# Side-chain replacements in an antibody Fv against a cold-shock protein

The target, a cold-shock protein from Alphaproteobacteria, presented a sheet of exposed aromatic side chains bordered by acidic and basic residues. A binder had to cover the rings while accommodating both kinds of charge. All structures and binding effects here were computed rather than measured, and may be mistaken.

Target sequence: MALGTVKWFSTTKGYGFIRPDEGARDIFVHITALRRSGLAGLVEGERVEFELTQDSEGKASATSLRLLASAPQDKGAPDPSGD

Starting Fv: VH: EVQLQQSGTVLARPGASVKMSCEASGYTFTDYMIHWVKQRPGQGLEWIGAIHPEYDVTSYIQKFKGKAKLTAVTSTTSVYMELSSLTNEDSAVYYCTLEFFGDGLAYWGQGTLVTVSA VL: EIVLTQSPVTLSVTPGDSVSLSCRASRDLYDDLHWFQQTSHESPRLLIKYASTLESGIPSRFSGSGSGTDFTLSINSVETEDFGMYFCQQSGGADYTFGGGTKLEIK

Backbone model:
């Protein structure tokens, strides 16, 4: 399991990238991986937990994505993803 | 060894179309995007767009929407770029280039020269 | 479209001089800024990735710094093989862009 921040995502183009907290700088995510995870899309700045698929050159894309709660702007109680 | 081998020089007339190729080897072709870059003689680099071969997702900079079309053929590990409605402004060297996600555009083809003349 | 503005347009130096090249972005890129070298008749060569990470095989006289909107490529003690064009490139969004380039030429 890895953590990261959504760099950008486009539902029109059908893909985007996640900036992971550790390791590779950009992780590819295709819209079908979001749909399999129960997500319609991602928004720049969202915090996500995900798994990486591997190729012969290392990790290539994100799967099994789950949104983490955003840092509260107006409340002091952080929530897990899925609120 | 990663290699990007591009097709040869094209001479074309205004209004025609040209289709050039970029054959990739030495990595898992379906896992990464191939990008295309234009360079007019004596000028800078312009990013055109990119394609992911497995999903056929594409991105194009606005200037090249409708001008350039990217396609991929997995069986020959090749990406193609078609330029339509050619004008003098399309005369340039065109590069394909590859980024393993998070590693930068480290691998480049040798370029395809396109010359458009009346 | 994210615009990258490089300065100076041309920089004339003697081998052994140390130089800095500037790239400014029209929006915050964090560290999604990369540097390329292009010598005559060759494909561009990646020098620096993610603002400051030296690409494998690139001489240590090259270094990068900066974040956000202001980035710098530095060459400590220019060698004769370093003359040519330098481009910055951003990967901060779906569409990549390049700067207009800086020509490094012998004085």
């Amino acid at each position: 399991m890895a953590l990261g921040t959504v760099k950008w995502f486009s539902t029109t183009k059908g893909y985007g990238f996640i900036r992971p907290d550790e390791g590779a700088r950009d992780i590819f995510v295709h819209i079908t991986a979001l749909r399999r995870s129960g997500l319609a899309g991602l928004v720049e700045g969202e915090r996500v937990e995900f798994e990486l698929t591997q190729d012969s050159e290392g990790k290539a894309s994100a799967t099994s994505l789950r949104l983490l709660a955003s840092a509260p702007q107006d409340k002091g109680a952080p929530d897990p993803s899925g609120d | 060894e990663v290699q990007l081998q591009q097709s040869g020089t094209v001479l074309a007339r205004p209004g025609a179309s040209v289709k050039m190729s970029c054959e990739a080897s030495g990595y898992t072709f379906t896992d990464y995007m191939i990008h295309w870059v234009k360079q007019r003689p004596g000028q800078g680099l312009e990013w055109i767009g990119a394609i992911h071969p497995e999903y056929d997702v594409t991105s194009y900079i606005q200037k090249f929407k409708g001008k350039a079309k990217l396609t991929a053929v997995t069986s020959t590990t090749s990406v193609y770029m078609e330029l339509s409605s050619l004008t003098n402004e399309d005369s340039a060297v065109y590069y394909c280039t590859l980024e393993f996600f998070g590693d930068g555009l480290a691998y480049w083809g040798q370029g395809t020269l396109v010359t458009v003349s009346a | 479209e994210i615009v990258l503005t490089q300065s100076p347009v041309t920089l004339s130096v003697t081998p052994g001089d140390s130089v800095s090249l500037s790239c400014r972005a029209s929006r915050d890129l964090y560290d999604d800024l990369h540097w390329f070298q292009q010598t005559s008749h060759e494909s561009p060569r990646l020098l620096i990735k993610y603002a400051s990470t030296l690409e494998s095989g690139i001489p240590s006289r090259f270094s990068g710094s900066g974040s956000g909107t202001d980035f710098t490529l530095s060459i400590n003690s220019v060698e004769t093989e370093d003359f040519g064009m330098y481009f910055c490139q951003q990967s901060g969004g779906a569409d990549y862009t390049f700067g207009g380039g800086t020509k490094l030429e012998i004085k």

Numbering ran sequentially along each chain, with binder residues marked VH or VL. Each variant was compared with the parent sequence, the best design up to that point.

## VH H52I

VH H52, in CDR-H2, packed against target F28. Its replacement with isoleucine was predicted to loosen the hold on the target greatly, and the parent was retained. I52 touched both target Y15 and F28, while contacts shifted around target D55, E57 and K59. These changes did not readily explain the loss.

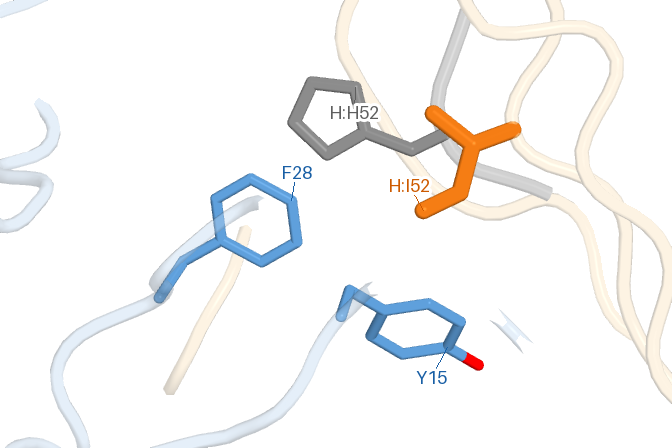
VH H52I beside target Y15 and F28, with the old side chain gray, the new one orange and target residues blue. These views use one predicted model apiece and draw its polar contacts as dashes; a bond that most other predictions lack is treated as absent in the text.

## VL Y50W/A94P/D95E

VL Y50, in CDR-L2, packed on target R25 and hydrogen-bonded to D26. In CDR-L3, VL A94 lay against target W8 and K13, and VL D95 grazed that lysine. The binding prediction was a gain, and this variant became the parent. W50 kept only the R25 contact, while P94 and E95 matched their predecessors. A broader ring against arginine or a proline-stiffened loop may have helped, but neither was isolated.

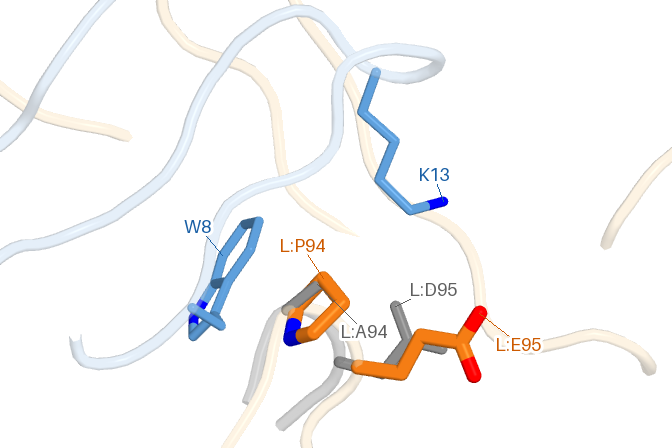
VL A94P/D95E with target W8 and K13.

## VL G92R

VL G92, in CDR-L3, made only glancing contact with target K7 and W8. Placed in the parent, arginine boosted predicted binding and was carried forward. R92 formed a salt bridge with target E44, and VL E95 gained one with target K13. These pairs probably outweighed the proximity of R92 to the positive target R19 and the loss of a bridge between VL D32 and target K7.

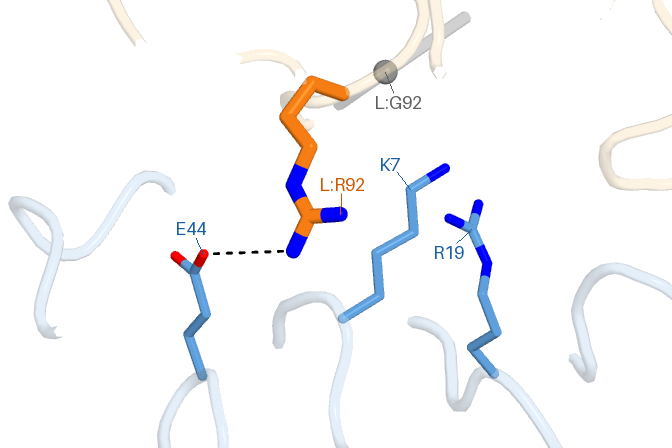
VL G92R with target K7, R19 and E44.

## VH T28S/F101I and VL D32G

VH T28 hydrogen-bonded to target E57, and VH F101, in CDR-H3, packed on target F17, D26 and F28. VL D32, in CDR-L1, formed salt bridges with target R19 and R25. The edited binder was expected to bind far less strongly and was discarded. No reliable binding geometry emerged. Removing an aromatic ring and a doubly paired carboxylate together was a plausible cause.

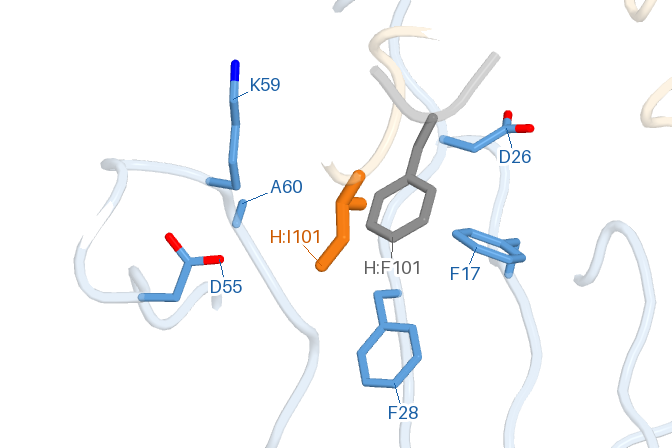
VH F101I with target F17, D26, F28 and nearby residues.

## VH V57L

VH V57, in CDR-H2, packed on target Y15 and F28. With leucine there, predicted binding came out about level with the parent, which was kept. L57 additionally reached target G14 and H30, while VH S59 moved its hydrogen bond from target Y15 to K13. The position apparently accepted a longer aliphatic side chain without clear benefit.

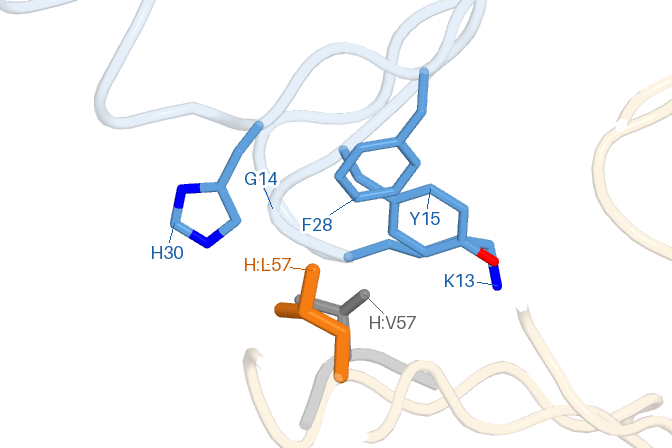
VH V57L with target G14, Y15, F28 and H30.

## VL Y30K

VL Y30, in CDR-L1, had no persistent target contact in this parent. The lysine variant was modelled as about as tight a binder and was not adopted. K30 also found no stable partner, which probably explained why exchanging a ring for a charge mattered so little.

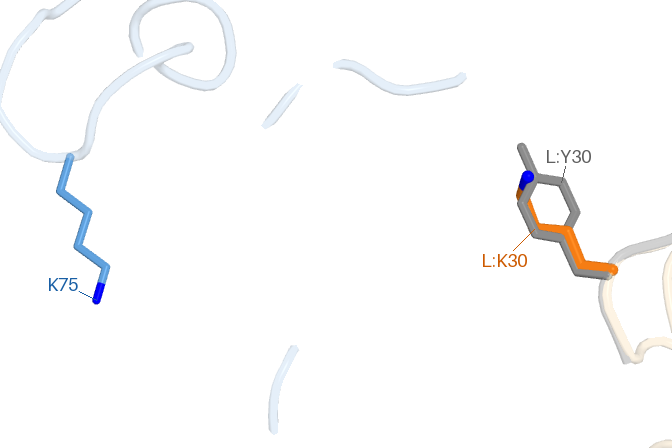
VL Y30K with target K75.

## VH Y27F

VH Y27, in CDR-H1, only brushed target E57. Phenylalanine left the predicted hold essentially as it was, and the parent stood. F27 made no lasting target contact, suggesting that the tyrosine hydroxyl had contributed little.

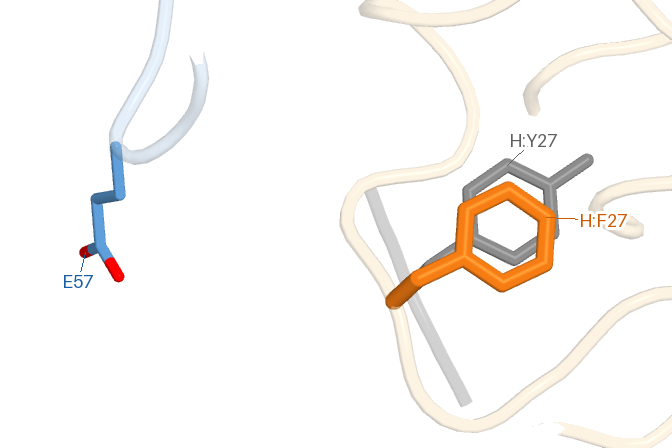
VH Y27F with target E57.

## VH Y27V and VL Y30R/S91E

VH Y27 and VL Y30 were marginal to the interface, whereas VL S91, in CDR-L3, made a backbone hydrogen bond to target K7. The computed result was a loss of binding, and the variant was dropped. V27 had no steady partner, R30 paired with target E44, and E91 added a salt bridge to target K7. However, E91 also approached the negative target D26, and VL E95 lost its bridge to target K13. These costs may have outweighed the new pairs.

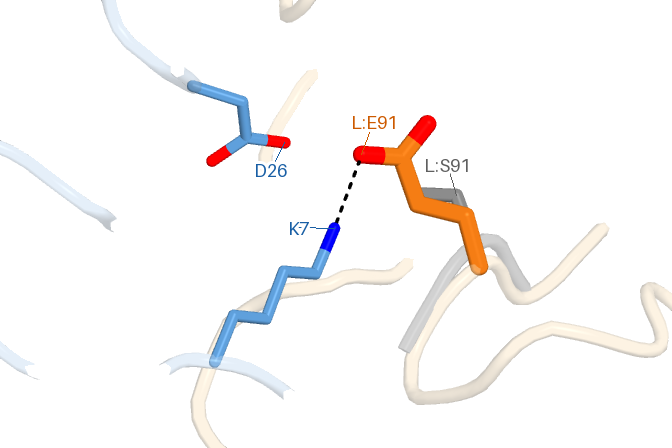
VL S91E with target K7 and D26.

## VH F101Y and VL D31T/P94A

VH F101 packed on target F17, D26 and F28, VL D31 paired with target R25, and VL P94 rested on target W8 and K13. Together, the replacements severely impaired predicted binding and were rejected. Y101 still touched both phenylalanines and A94 kept the proline's contacts, but target R25 lost its salt bridges to both VL positions 31 and 32. Leaving that arginine unpaired was a likely cost, although the added hydroxyl or a more flexible loop could have contributed.

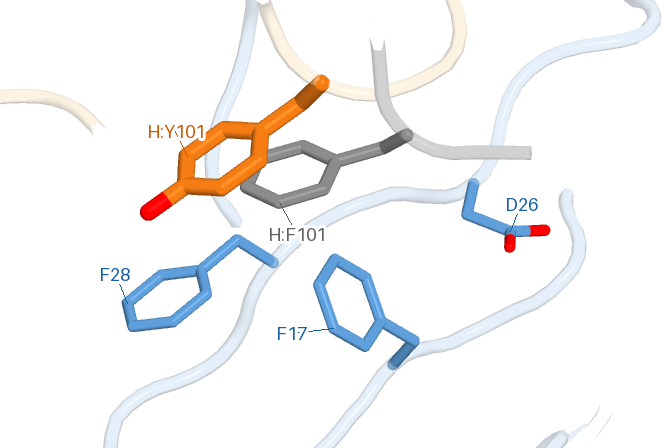
VH F101Y with target F17, D26 and F28.

## VH Y55T/S59R and VL D32S/S91P

In CDR-H2, VH Y55 packed on target F28 and H30, while VH S59 touched target K13 and hydrogen-bonded to Y15. VL D32 paired with target R19 and R25, and the VL S91 backbone bonded to target K7. This variant was predicted to bind much less strongly, so the parent remained. Its placement on the target was uncertain. Possible causes included the lost ring and carboxylate, an arginine beside target K13, and a backbone constrained by proline.

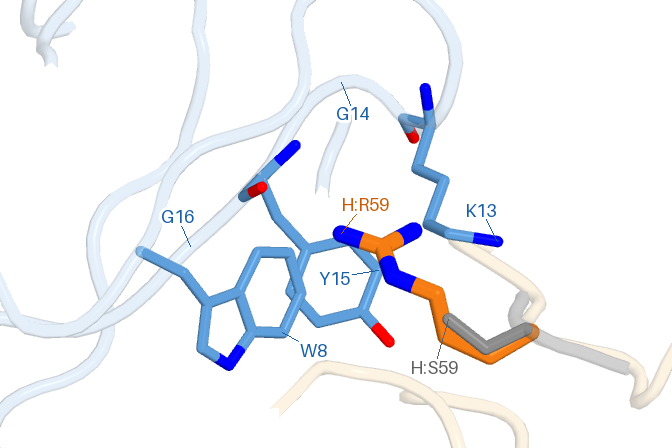
VH S59R overlaid on the parent complex, near target W8, K13 and Y15.

## VH F101G/G102R and VL Y30W/D32S

VH F101 covered target F17 and F28, and neighboring VH G102 skimmed target R25 and D26. VL Y30 had no steady partner, while VL D32 bridged target R19 and R25. The variant fell far behind the parent in predicted binding and was set aside. No dependable complex was obtained. Glycine presumably left the target rings uncovered, while adding arginine and removing aspartate would have disfavored the approach to target R25.

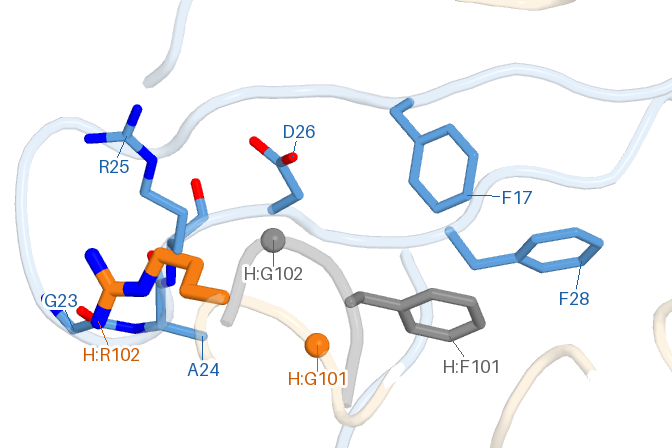
VH F101G/G102R overlaid on the parent complex, near target F17, R25, D26 and F28.

## VH T28K/V57M/S59Y and VL W50Q

VH T28 hydrogen-bonded to target E57, VH V57 packed on target Y15 and F28, and VH S59 contacted target K13 and Y15. VL W50 lay against target R25. The resulting binder was modelled as much looser and was not kept. K28 barely reached E57, M57 lost F28, and Y59 lacked the bond to Y15. Q50 no longer packed on target R25, which lost its bridges to VL D31 and D32 and contacted VH instead. This rearrangement may have contributed to the loss.

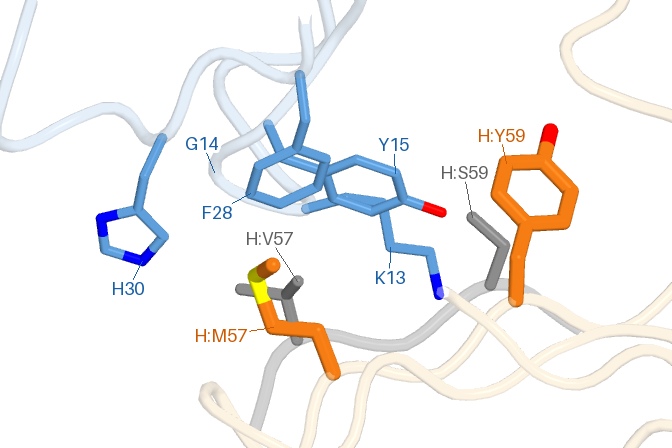
VH V57M/S59Y with target K13, Y15, F28 and H30.

## VH D31W/H52I/V57L/D103N

VH D31, in CDR-H1, sat near the like-charged target D55. VH H52 and V57 both packed on target F28, the valine also on Y15, and VH D103 grazed target R25. The combination tightened the predicted hold and became the parent.

W31 packed on target F28, K59 and S61 and hydrogen-bonded to the A60 backbone. I52 and L57 both covered target Y15 and F28, L57 also reached H30, and N103 remained peripheral. Exchanging a repelled charge for a well-packed indole was a plausible source of the gain, but was not isolated. H52I alone had been strongly unfavorable and V57L neutral, so their effects may have depended on context.

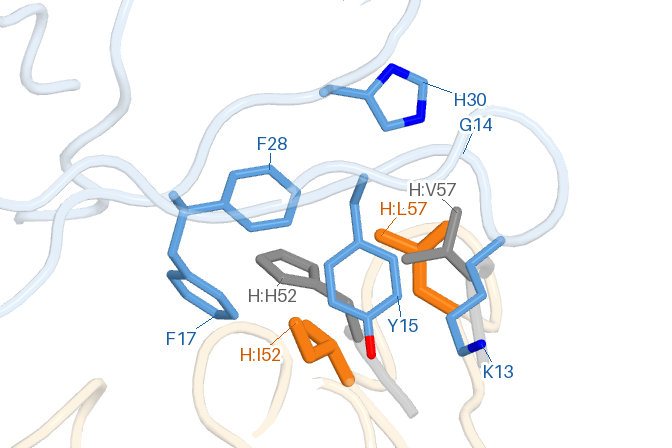
VH H52I/V57L with target Y15, F17, F28 and H30.

## VH T28E/W31L and VL D32W

VH T28 now packed on target K59, VH W31 lay against target F28, K59 and S61, and VL D32 still paired with target R19 and R25. The prediction was a large binding loss, and the parent was retained. The variant could not be positioned with confidence. Leucine could not supply the indole's breadth or hydrogen bond, and tryptophan could not balance two arginines; either change may have been responsible.

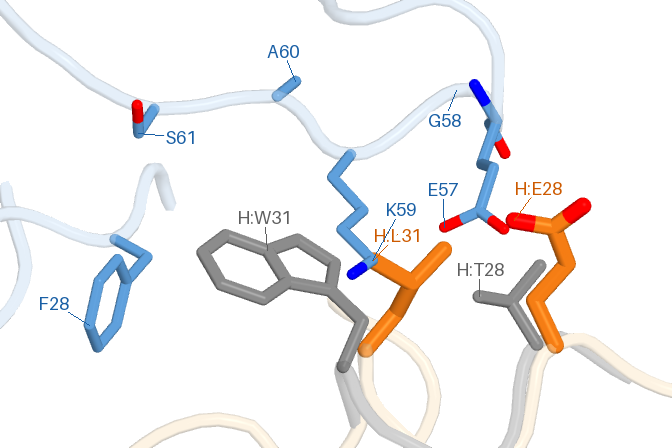
VH T28E/W31L overlaid on the parent complex, near target F28, K59, A60 and S61.

## VH W31E/S59Q/F101Q

VH W31 and F101 shared target F28, the former also contacting K59 and S61 and the latter F17. VH S59 packed on target K13. These replacements sharply weakened predicted binding and were not carried forward. E31 retained only F28, Q59 moved to Y15, and Q101 left the rings for target A24 and backbone hydrogen bonds with R25 and D26. The new polar contacts apparently could not make up for the lost aromatic packing.

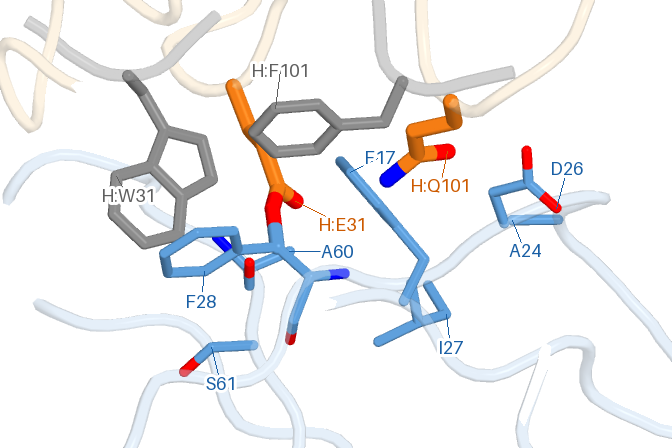
VH W31E/F101Q with target F17, A24, D26, F28 and S61.

## VL P94F

VL P94 packed on target W8. With phenylalanine there, the binder was expected to bind far less strongly, and the parent was kept. No trustworthy arrangement of the complex was found. Because both alanine and proline had fitted against W8, excess bulk was a likely cause, possibly compounded by a change in loop shape.

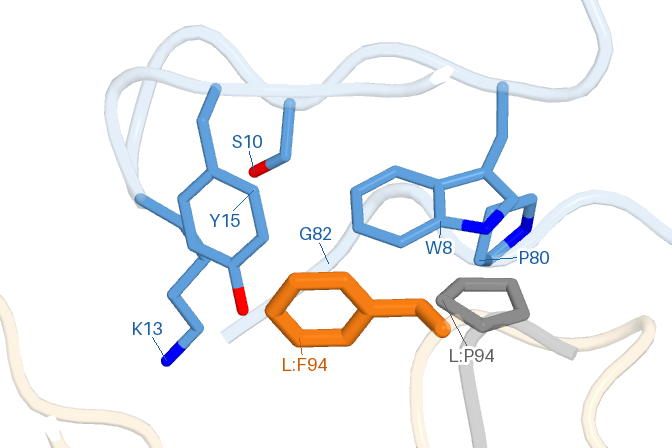
VL P94F with target W8, S10, K13 and Y15.

## The resulting design

The best design carried VH D31W/H52I/V57L/D103N and VL Y50W/G92R/A94P/D95E. It was predicted to bind far better than the starting Fv, with a confidently modelled interface.

Final Fv: VH: EVQLQQSGTVLARPGASVKMSCEASGYTFTWYMIHWVKQRPGQGLEWIGAIIPEYDLTSYIQKFKGKAKLTAVTSTTSVYMELSSLTNEDSAVYYCTLEFFGNGLAYWGQGTLVTVSA VL: EIVLTQSPVTLSVTPGDSVSLSCRASRDLYDDLHWFQQTSHESPRLLIKWASTLESGIPSRFSGSGSGTDFTLSINSVETEDFGMYFCQQSRGPEYTFGGGTKLEIK

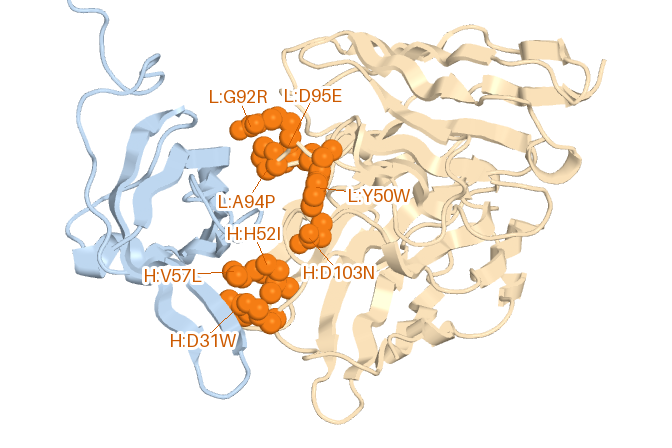
The final complex, with the target pale blue, the binder pale orange and side chains differing from the start as orange spheres.

## What the predictions favored

The predictions favored hydrophobic coverage of target Y15, F17, F28 and H30. This came from aromatic VH W31, Y55 and F101, alongside aliphatic VH I52 and L57, although I52 was favorable only in combination. At the rim, they favored matched charges: VL D31 and D32 against target R25, VL D32 also against R19, VL R92 against E44, and VL E95 against K13. A ring at VL 50 suited target R25, and a compact residue at VL 94 suited target W8.

Every variant replacing VH F101, VH W31 or VL D32 suffered a large predicted loss, although each also carried other replacements. The predictions therefore argued for preserving those residues, and against a bulky ring at VL 94, leaving target R25 without acidic partners, or adding salt bridges at the expense of existing contacts.